# Recognition of a KTSC domain by an antibody Fv

The target is a KTSC domain-containing protein from Solirubrobacter. Its site combines a helical surface rich in aromatic residues and alanines with neighbouring strands and polar loops.

Target sequence: MTTSTTSTRELAHRRNDGLDIRLLWDAETDRVRVALHDAKTGEGFEVEVGPGERALDVFHHPFAYAAFRDAARKRSREYAGAA

Starting Fv: VH: EVQLQESGPSLVKPSQTLSLTCSVTGDSITSDAWSWIRKFPGNKLEYMGYINTGGRTLYHPSLKSRISITRDTSKNQYYLQLNSVTTEDTATYYCARGDLDYWGQGTSVTVSS VL: DIVLTQSPATLSVTPGDSVSLSCRASQSGIMVLHWYQQKSHESPRLLIKYTSTLQSGIPSRFSGSGSGTDFTLSINSVETEDFGMYFCQQESISSITFGGGTKLEIK

Here is the predicted structure of the unmutated complex.
């Protein structure tokens, strides 16, 4: 989905080892995501904060959520809101 | 200071469920995420999964069908259950805070007939 | 999954020597790398996060560096308390994995 950034607010930001990690809130959709940008390569990824997930947990563990969520995301789609 | 201590059986038979407890002191288990890691014979470490501050879990894909991590906030404890164990599950099991900055002592578990 | 290869498997040194321990990732990409020490009969101890950030309480003789697929833990003037196992650990969008370890032992 291509989204406008004019409604996006940064709620938190941290930087480690050339990685910029931001907690972003889209005021129009009320969605929260964590965006990671690697200044060394120009690459990045994003992880949405899903139902039942706490934003700060995702913000502090973006790799774990990215790496393990493929299985969790499929399960969430099938069972809506299940832990 | 945060301290973690594993407890549970040291011997489990194949096909049974391995159940371990991590008792946490010096921190509330609802204020951070908490992990289980195991170390196989030969020094191979495996990150098994964790439970987050809200009680939701994330599991290593290879273990997803067999693992359950739960907690009891009133006892400040969290738990590992690993179903249908085989001898390949023989390892030292560690509990650890989510940033892996505090670890328990580890508990040795042998899966054998 | 990203495989981390640590070399050498065993490193025999005399106290006072300066050493470097290697951790090499099987593929490049966005990842972060951490280092742990595990002495005999102890649990792992976090030394360094994010390649080079020394953790509180860890002696300044420990340092980390690296990028891409090649990472190094350096110990300047090894002390007798430093002998034990050293593990690297990565987090990436594909996996969270540990290296096989390097044993640092007295010569």
């Amino acid at each position: 989905m291509t989204t406008s950034t004019t409604s996006t607010r940064e709620l938190a930001h941290r930087r480690n080892d050339g990685l910029d990690i931001r907690l972003l809130w889209d005021a129009e959709t009320d969605r929260v995501r964590v965006a990671l940008h690697d200044a060394k390569t120009g690459e990045g990824f994003e992880v949405e904060v899903g139902p039942g997930e706490r934003a700060l947990d995702v913000f502090h563990h973006p790799f774990a959520y990215a790496a393990f969520r493929d299985a969790a995301r499929k399960r969430s789609r099938e069972y809506a809101g299940a832990a | 200071e945060v301290q973690l201590q594993e407890s549970g059986p040291s011997l489990v038979k194949p096909s049974q469920t391995l159940s371990l407890t991590c008792s946490v002191t010096g921190d509330s288990i609802t204020s951070d995420a908490w992990s289980w890691i195991r170390k196989f014979p030969g020094n191979k470490l495996e990150y098994m999964g964790y439970i987050n501050t809200g009680g939701r879990t994330l599991y290593h894909p290879s273990l997803k069908s067999r693992i359950s991590i739960t907690r009891d906030t009133s006892k400040n404890q969290y738990y590992l259950q690993l179903n249908s164990v085989t001898t390949e599950d023989t390892a030292t099991y560690y509990c650890a805070r989510g940033d892996l900055d505090y670890w328990g002592q580890g508990t040795s578990v042998t899966v054998s007939s | 999954d990203i495989v981390l290869t640590q070399s050498p498997a065993t490193l025999s040194v005399t106290p006072g020597d300066s050493v470097s321990l290697s951790c090499r990732a099987s593929q490049s990409g966005i990842m972060v790398l951490h280092w742990y020490q595990q002495k005999s009969h102890e649990s792992p101890r976090l030394l360094i996060k994010y390649t080079s950030t020394l953790q509180s309480g860890i002696p300044s003789r420990f340092s980390g560096s690296g990028s891409g697929t090649d990472f190094t833990l350096s110990i300047n003037s090894v002390e007798t308390e430093d002998f034990g196992m050293y593990f690297c650990q990565q987090e990436s969008i594909s996996s969270i994995t540990f290296g096989g370890g390097t044993k640092l032992e007295i010569k």

All structures and changes in binding described here are computational predictions, not experimental observations. Numbering runs sequentially along each chain; antibody residues carry VH or VL, and unprefixed residues belong to the target.

At the outset, VH meets R54, D57, H61, A64, Y65 and F68. VL lies against F45 and F63 and reaches R14, N16 and D17. Each mutant is compared with the working design, the best so far.

## 1. VH A33P/N52L

This mutant is predicted to bind far more tightly. In CDR-H1, VH A33 only grazes H61, whereas proline packs its ring against it. In CDR-H2, leucine trades asparagine's contact with D57 and hydrogen bond to Y65 for nonpolar packing on Y65. VH T53 takes up hydrogen bonding to Y65, the VH T30 backbone bonds to R54, and VH R56 pairs with E53. Better coverage of the target's rings may explain the gain, though neither swap is isolated. Both enter the working design.

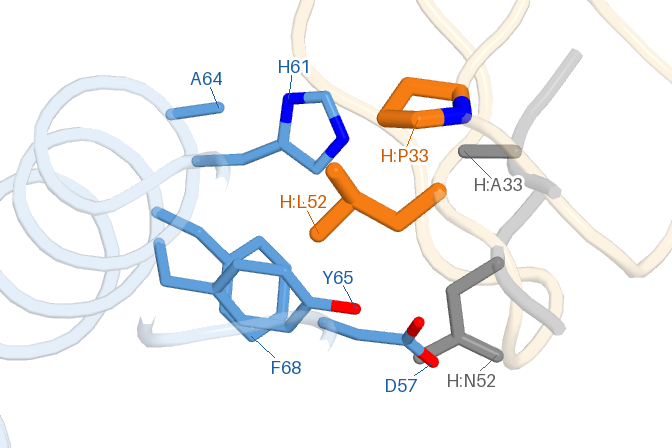
VH A33P/N52L near D57, H61, A64, Y65 and F68, with old side chains gray, new ones orange and target residues blue. Each close-up shows one of several predicted models, with close polar atoms joined by dashes; only those that persist from model to model count as bonds in the text.

## 2. VL M31S

The swap is predicted to destabilize the complex severely and is dropped. The CDR-L1 methionine only brushes L19 and F63, which hardly explains so large an effect. The mutant cannot be placed reliably on the target, so any structural reason remains uncertain.

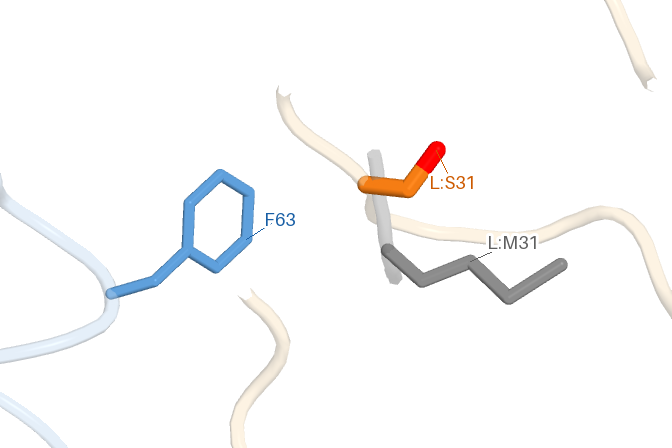
VL M31S beside F63.

## 3. VH G98Y

Tyrosine here is expected to enhance affinity. The CDR-H3 glycine has no side chain and no consistent contact, while the new ring packs against H61 and A64. It probably fills vacant space and shields these residues from water. The swap joins the working design.

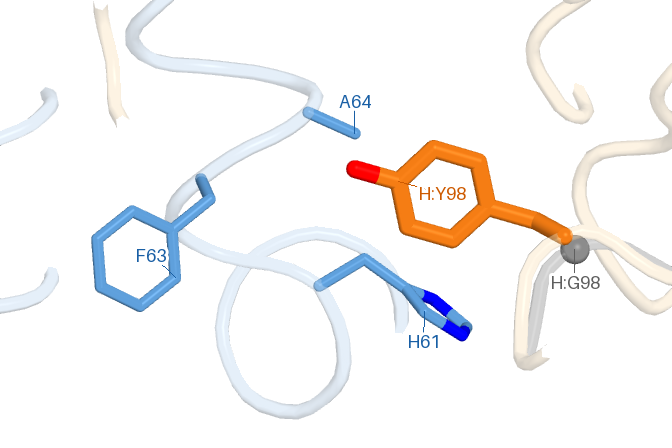
VH G98Y with H61, F63 and A64.

## 4. VH S31D/VL G29H

The pair is predicted to be neutral. Aspartate turns a glancing CDR-H1 contact into a salt bridge with R54, while the CDR-L1 histidine merely skims E43, as glycine did. An ion pair can cost as much in lost hydration as it returns, which may apply here. Neither swap is kept.

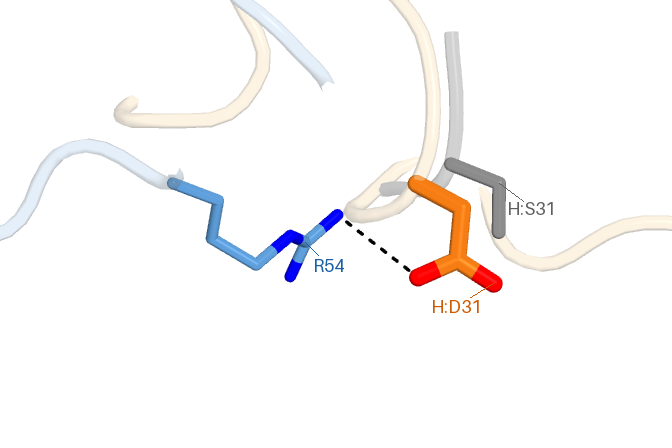
VH S31D beside R54.

## 5. VL E91V/S92D

These CDR-L3 swaps are expected to hurt badly. Valine still packs on F63, and aspartate, replacing a serine that scarcely meets F63, forms a salt bridge with R73. However, the Fv shifts, and VL I30 loses its packing on E43, G44 and F45. The new ion pair apparently cannot offset that loss. Either swap could be responsible, and both are discarded.

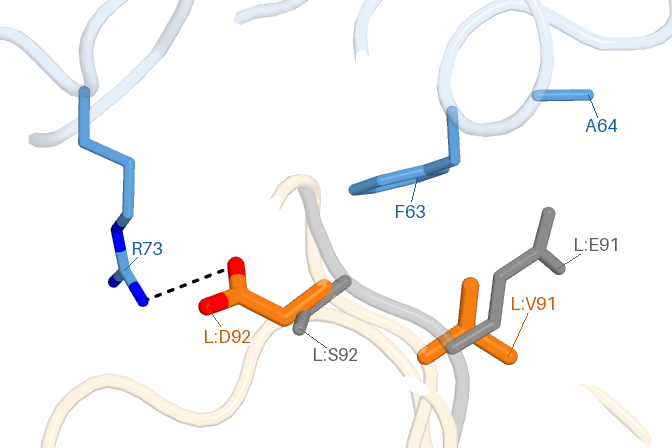
VL E91V/S92D with F63, A64 and R73.

## 6. VH R56G/L58V

This CDR-H2 mutant is predicted to stabilize the complex. In the working design, VH R56 lies on F68 and VH L58 on A67. Glycine leaves only a faint contact with F68, and valine now packs on that ring. Framework residue VH K64 also gains a salt bridge with E78. A compact nonpolar group may suit F68 better than a long, charged one, but the contributions cannot be separated. Both swaps are carried forward.

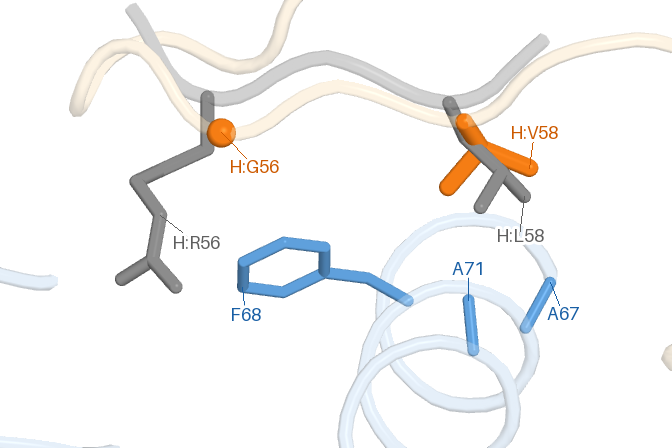
VH R56G/L58V near A67, F68 and A71.

## 7. VL Y50G

Removing this CDR-L2 side chain is predicted to leave affinity about the same. Tyrosine hydrogen-bonds to R14 and packs on N16; glycine only grazes N16 and D17. These contacts seem to contribute little overall. The working design keeps its tyrosine.

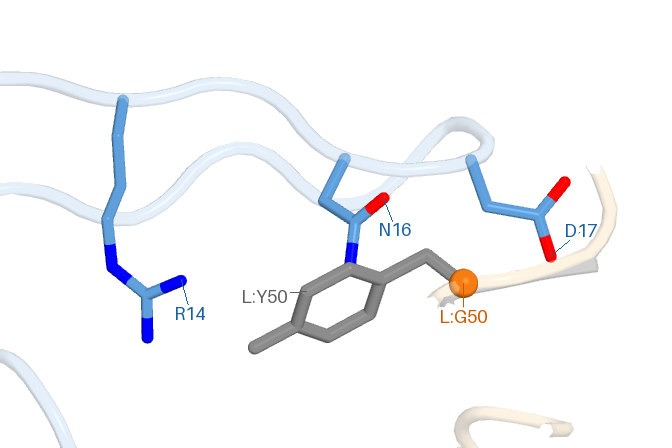
VL Y50G with R14, N16 and D17.

## 8. VH L52F/VL T51V

The mutant is predicted to bind more weakly. Phenylalanine retains leucine's packing on Y65 and F68 and adds A64, but the VH T53 hydrogen bond to Y65 disappears. In CDR-L2, valine lacks threonine's hydroxyl and rests against D17 without bonding to it. This mutant alone cannot show which change matters, and it is set aside.

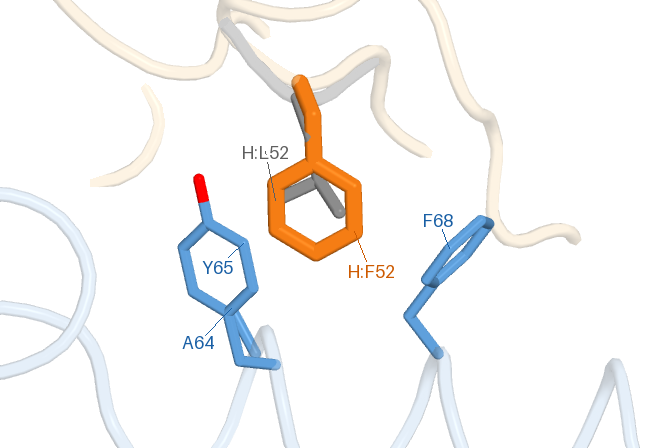
VH L52F against A64, Y65 and F68.

## 9. VH S31R/VL T51I

No appreciable change in affinity is expected. Arginine, like serine, hardly engages R54. Isoleucine replaces the hydrogen bond to D17 with packing, while VL S52 bonds to D17, VL T53 bonds to N16 and VL Y50 packs on L19. Neighbours may thus compensate for the missing hydroxyl. The working design stands.

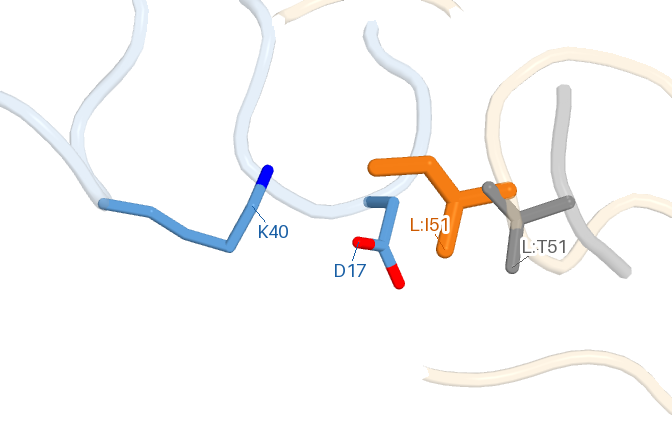
VL T51I near D17 and K40.

## 10. VL T51A

Alanine is predicted to be neutral. It gives up the hydrogen bond and makes only a passing contact with D17, while VL S67 comes to rest against K40. The bond appears dispensable, perhaps because water can satisfy the carboxylate equally well. The swap is not retained.

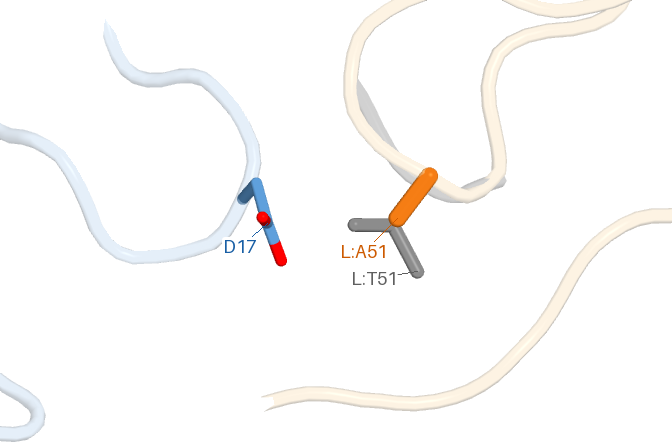
VL T51A beside D17.

## 11. VH D99N/VL S92G

Together these swaps are expected neither to help nor to hurt. The CDR-H3 aspartate hydrogen-bonds to H61, but its uncharged counterpart only brushes it. Glycine, like serine, stays marginal to F63, and VL Y50 loses its bond to R14. Neither lost bond seems essential. Both swaps are left behind.

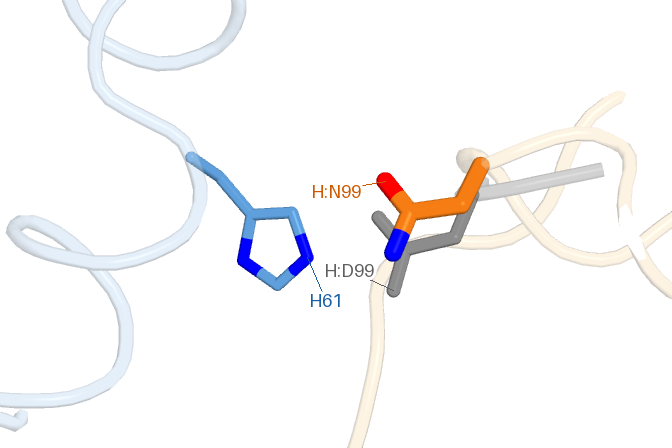
VH D99N beside H61.

## 12. VH T53S/VL T51V

The mutant is predicted to bind about as tightly as the working design, which stays in place. Serine loses threonine's packing on D57 but preserves the hydrogen bonds to D57 and Y65, suggesting that the methyl group is expendable. Valine again packs on D17 instead of bonding to it. The VH K64 salt bridge with E78 also lapses without evident cost.

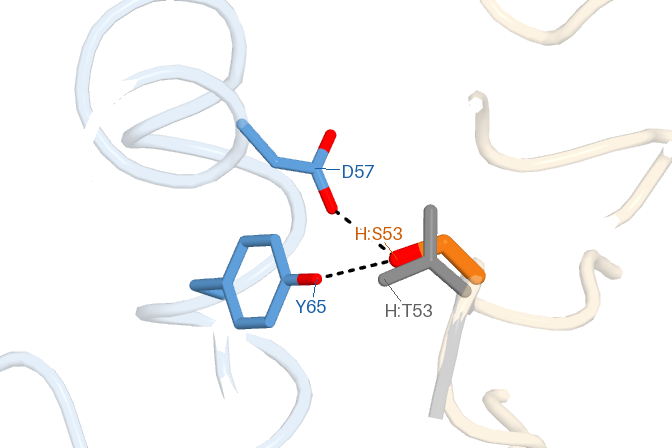
VH T53S with D57 and Y65.

## 13. VH S31A

The predicted effect is negligible. Serine and alanine both lie at the edge of contact with R54, so the hydroxyl probably does little here. Serine is retained.

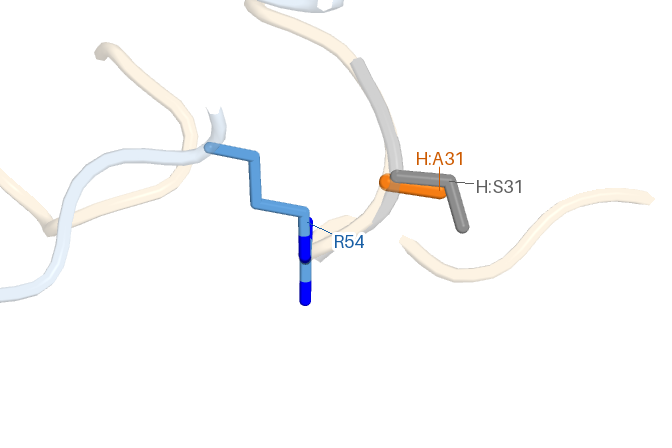
VH S31A beside R54.

## 14. VH L52F

On its own, this swap is expected to reduce affinity. The ring again adds A64 to the contacts with Y65 and F68, and VH T53 again loses its bond to Y65; the VH K64 salt bridge with E78 goes too. The larger, rigid side chain may crowd its surroundings. This swap suffices to account for the result of mutant 8, and leucine stays.

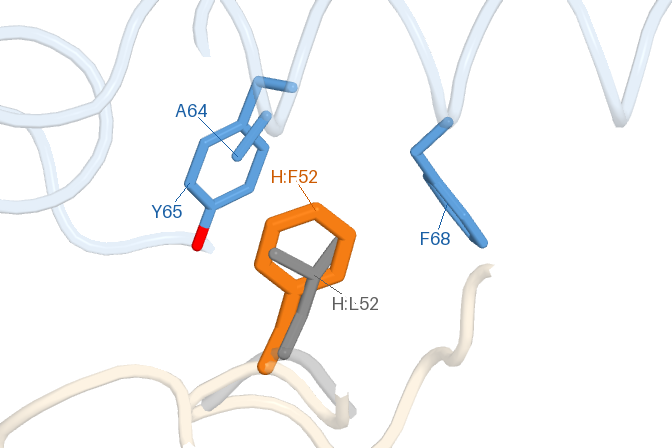
VH L52F with A64, Y65 and F68.

## 15. VH Y98L

Leucine is predicted to be neutral relative to tyrosine. It packs on H61 but no longer on A64. Given the weaker prediction for glycine, the likely requirement is a sizeable side chain against H61, aromatic or not. The working design keeps tyrosine.

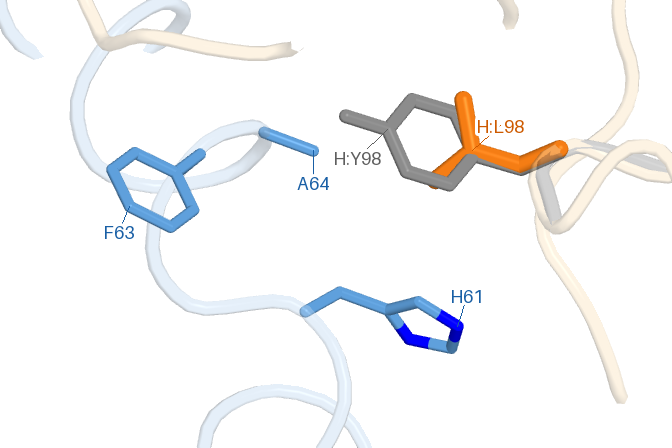
VH Y98L with H61, F63 and A64.

## 16. VH S31E/T57L

Affinity is expected to remain much the same. Where serine only skims R54, glutamate makes a salt bridge and a backbone hydrogen bond. The CDR-H2 leucine, like threonine, just grazes F68 and R75, and VL Y50 loses its bond to R14. Once more, pairing with R54 brings no evident net reward. Neither swap is adopted.

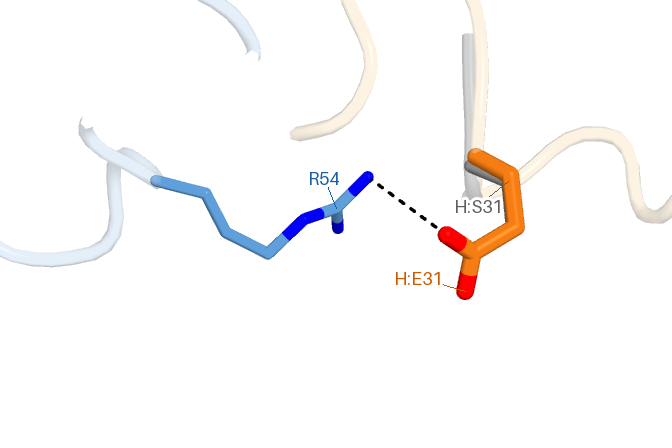
VH S31E beside R54.

## 17. VH L52F/T57S

This combination is predicted to be strongly deleterious and is rejected. Phenylalanine again covers A64, Y65 and F68, while serine keeps a slight contact with F68 and loses that with R75. The penalty exceeds that of VH L52F alone, suggesting that serine adds to it in this background, although the contacts do not show why.

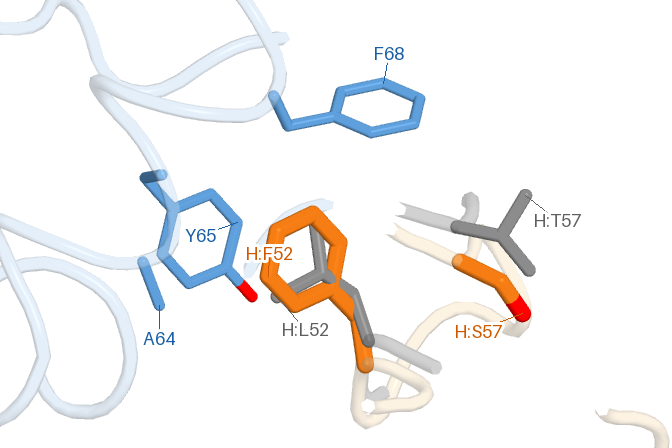
VH L52F/T57S near A64, Y65 and F68.

## The resulting design

The best design is mutant 6, which carries VH A33P/N52L/R56G/L58V/G98Y and the original VL. Its modelled interface is confident, and it is predicted to bind far more tightly than the starting Fv.

Final Fv: VH: EVQLQESGPSLVKPSQTLSLTCSVTGDSITSDPWSWIRKFPGNKLEYMGYILTGGGTVYHPSLKSRISITRDTSKNQYYLQLNSVTTEDTATYYCARYDLDYWGQGTSVTVSS VL: DIVLTQSPATLSVTPGDSVSLSCRASQSGIMVLHWYQQKSHESPRLLIKYTSTLQSGIPSRFSGSGSGTDFTLSINSVETEDFGMYFCQQESISSITFGGGTKLEIK

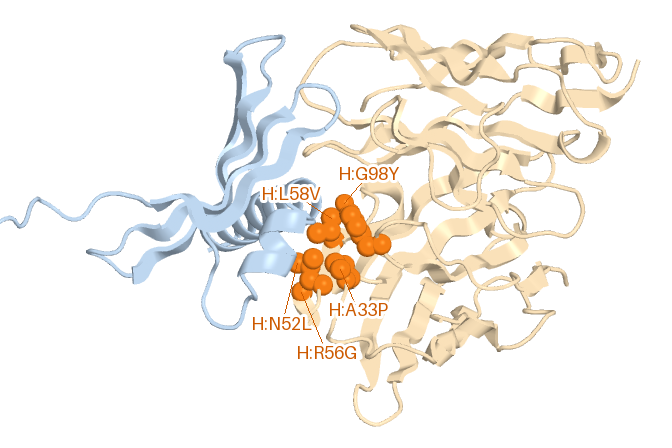
The final complex, with the target pale blue, the Fv pale orange and side chains that differ from the start as orange spheres.

## What the target asks of a binder

The predictions favor well-fitted nonpolar cover over H61, A64, Y65 and F68. H61 is met by proline at VH 33 and a sizeable side chain, tyrosine or leucine, at VH 98. Y65 and F68 suit leucine at VH 52, with valine at VH 58 and glycine at VH 56. A small hydroxyl-bearing residue at VH 53 bonds to D57 and Y65, and VH Y50 lies on A64.

On the other side, the predictions favor preserving the packing of VL I30, V32, E91 and I93 around F45 and F63, along with methionine at VL 31. They disfavor phenylalanine at VH 52, especially with serine at VH 57, as well as serine at VL 31 and the VL E91V/S92D pair. Polar contacts with R14, D17 and R54 appear to matter little, and a new salt bridge is not expected to justify disturbing the nonpolar fit.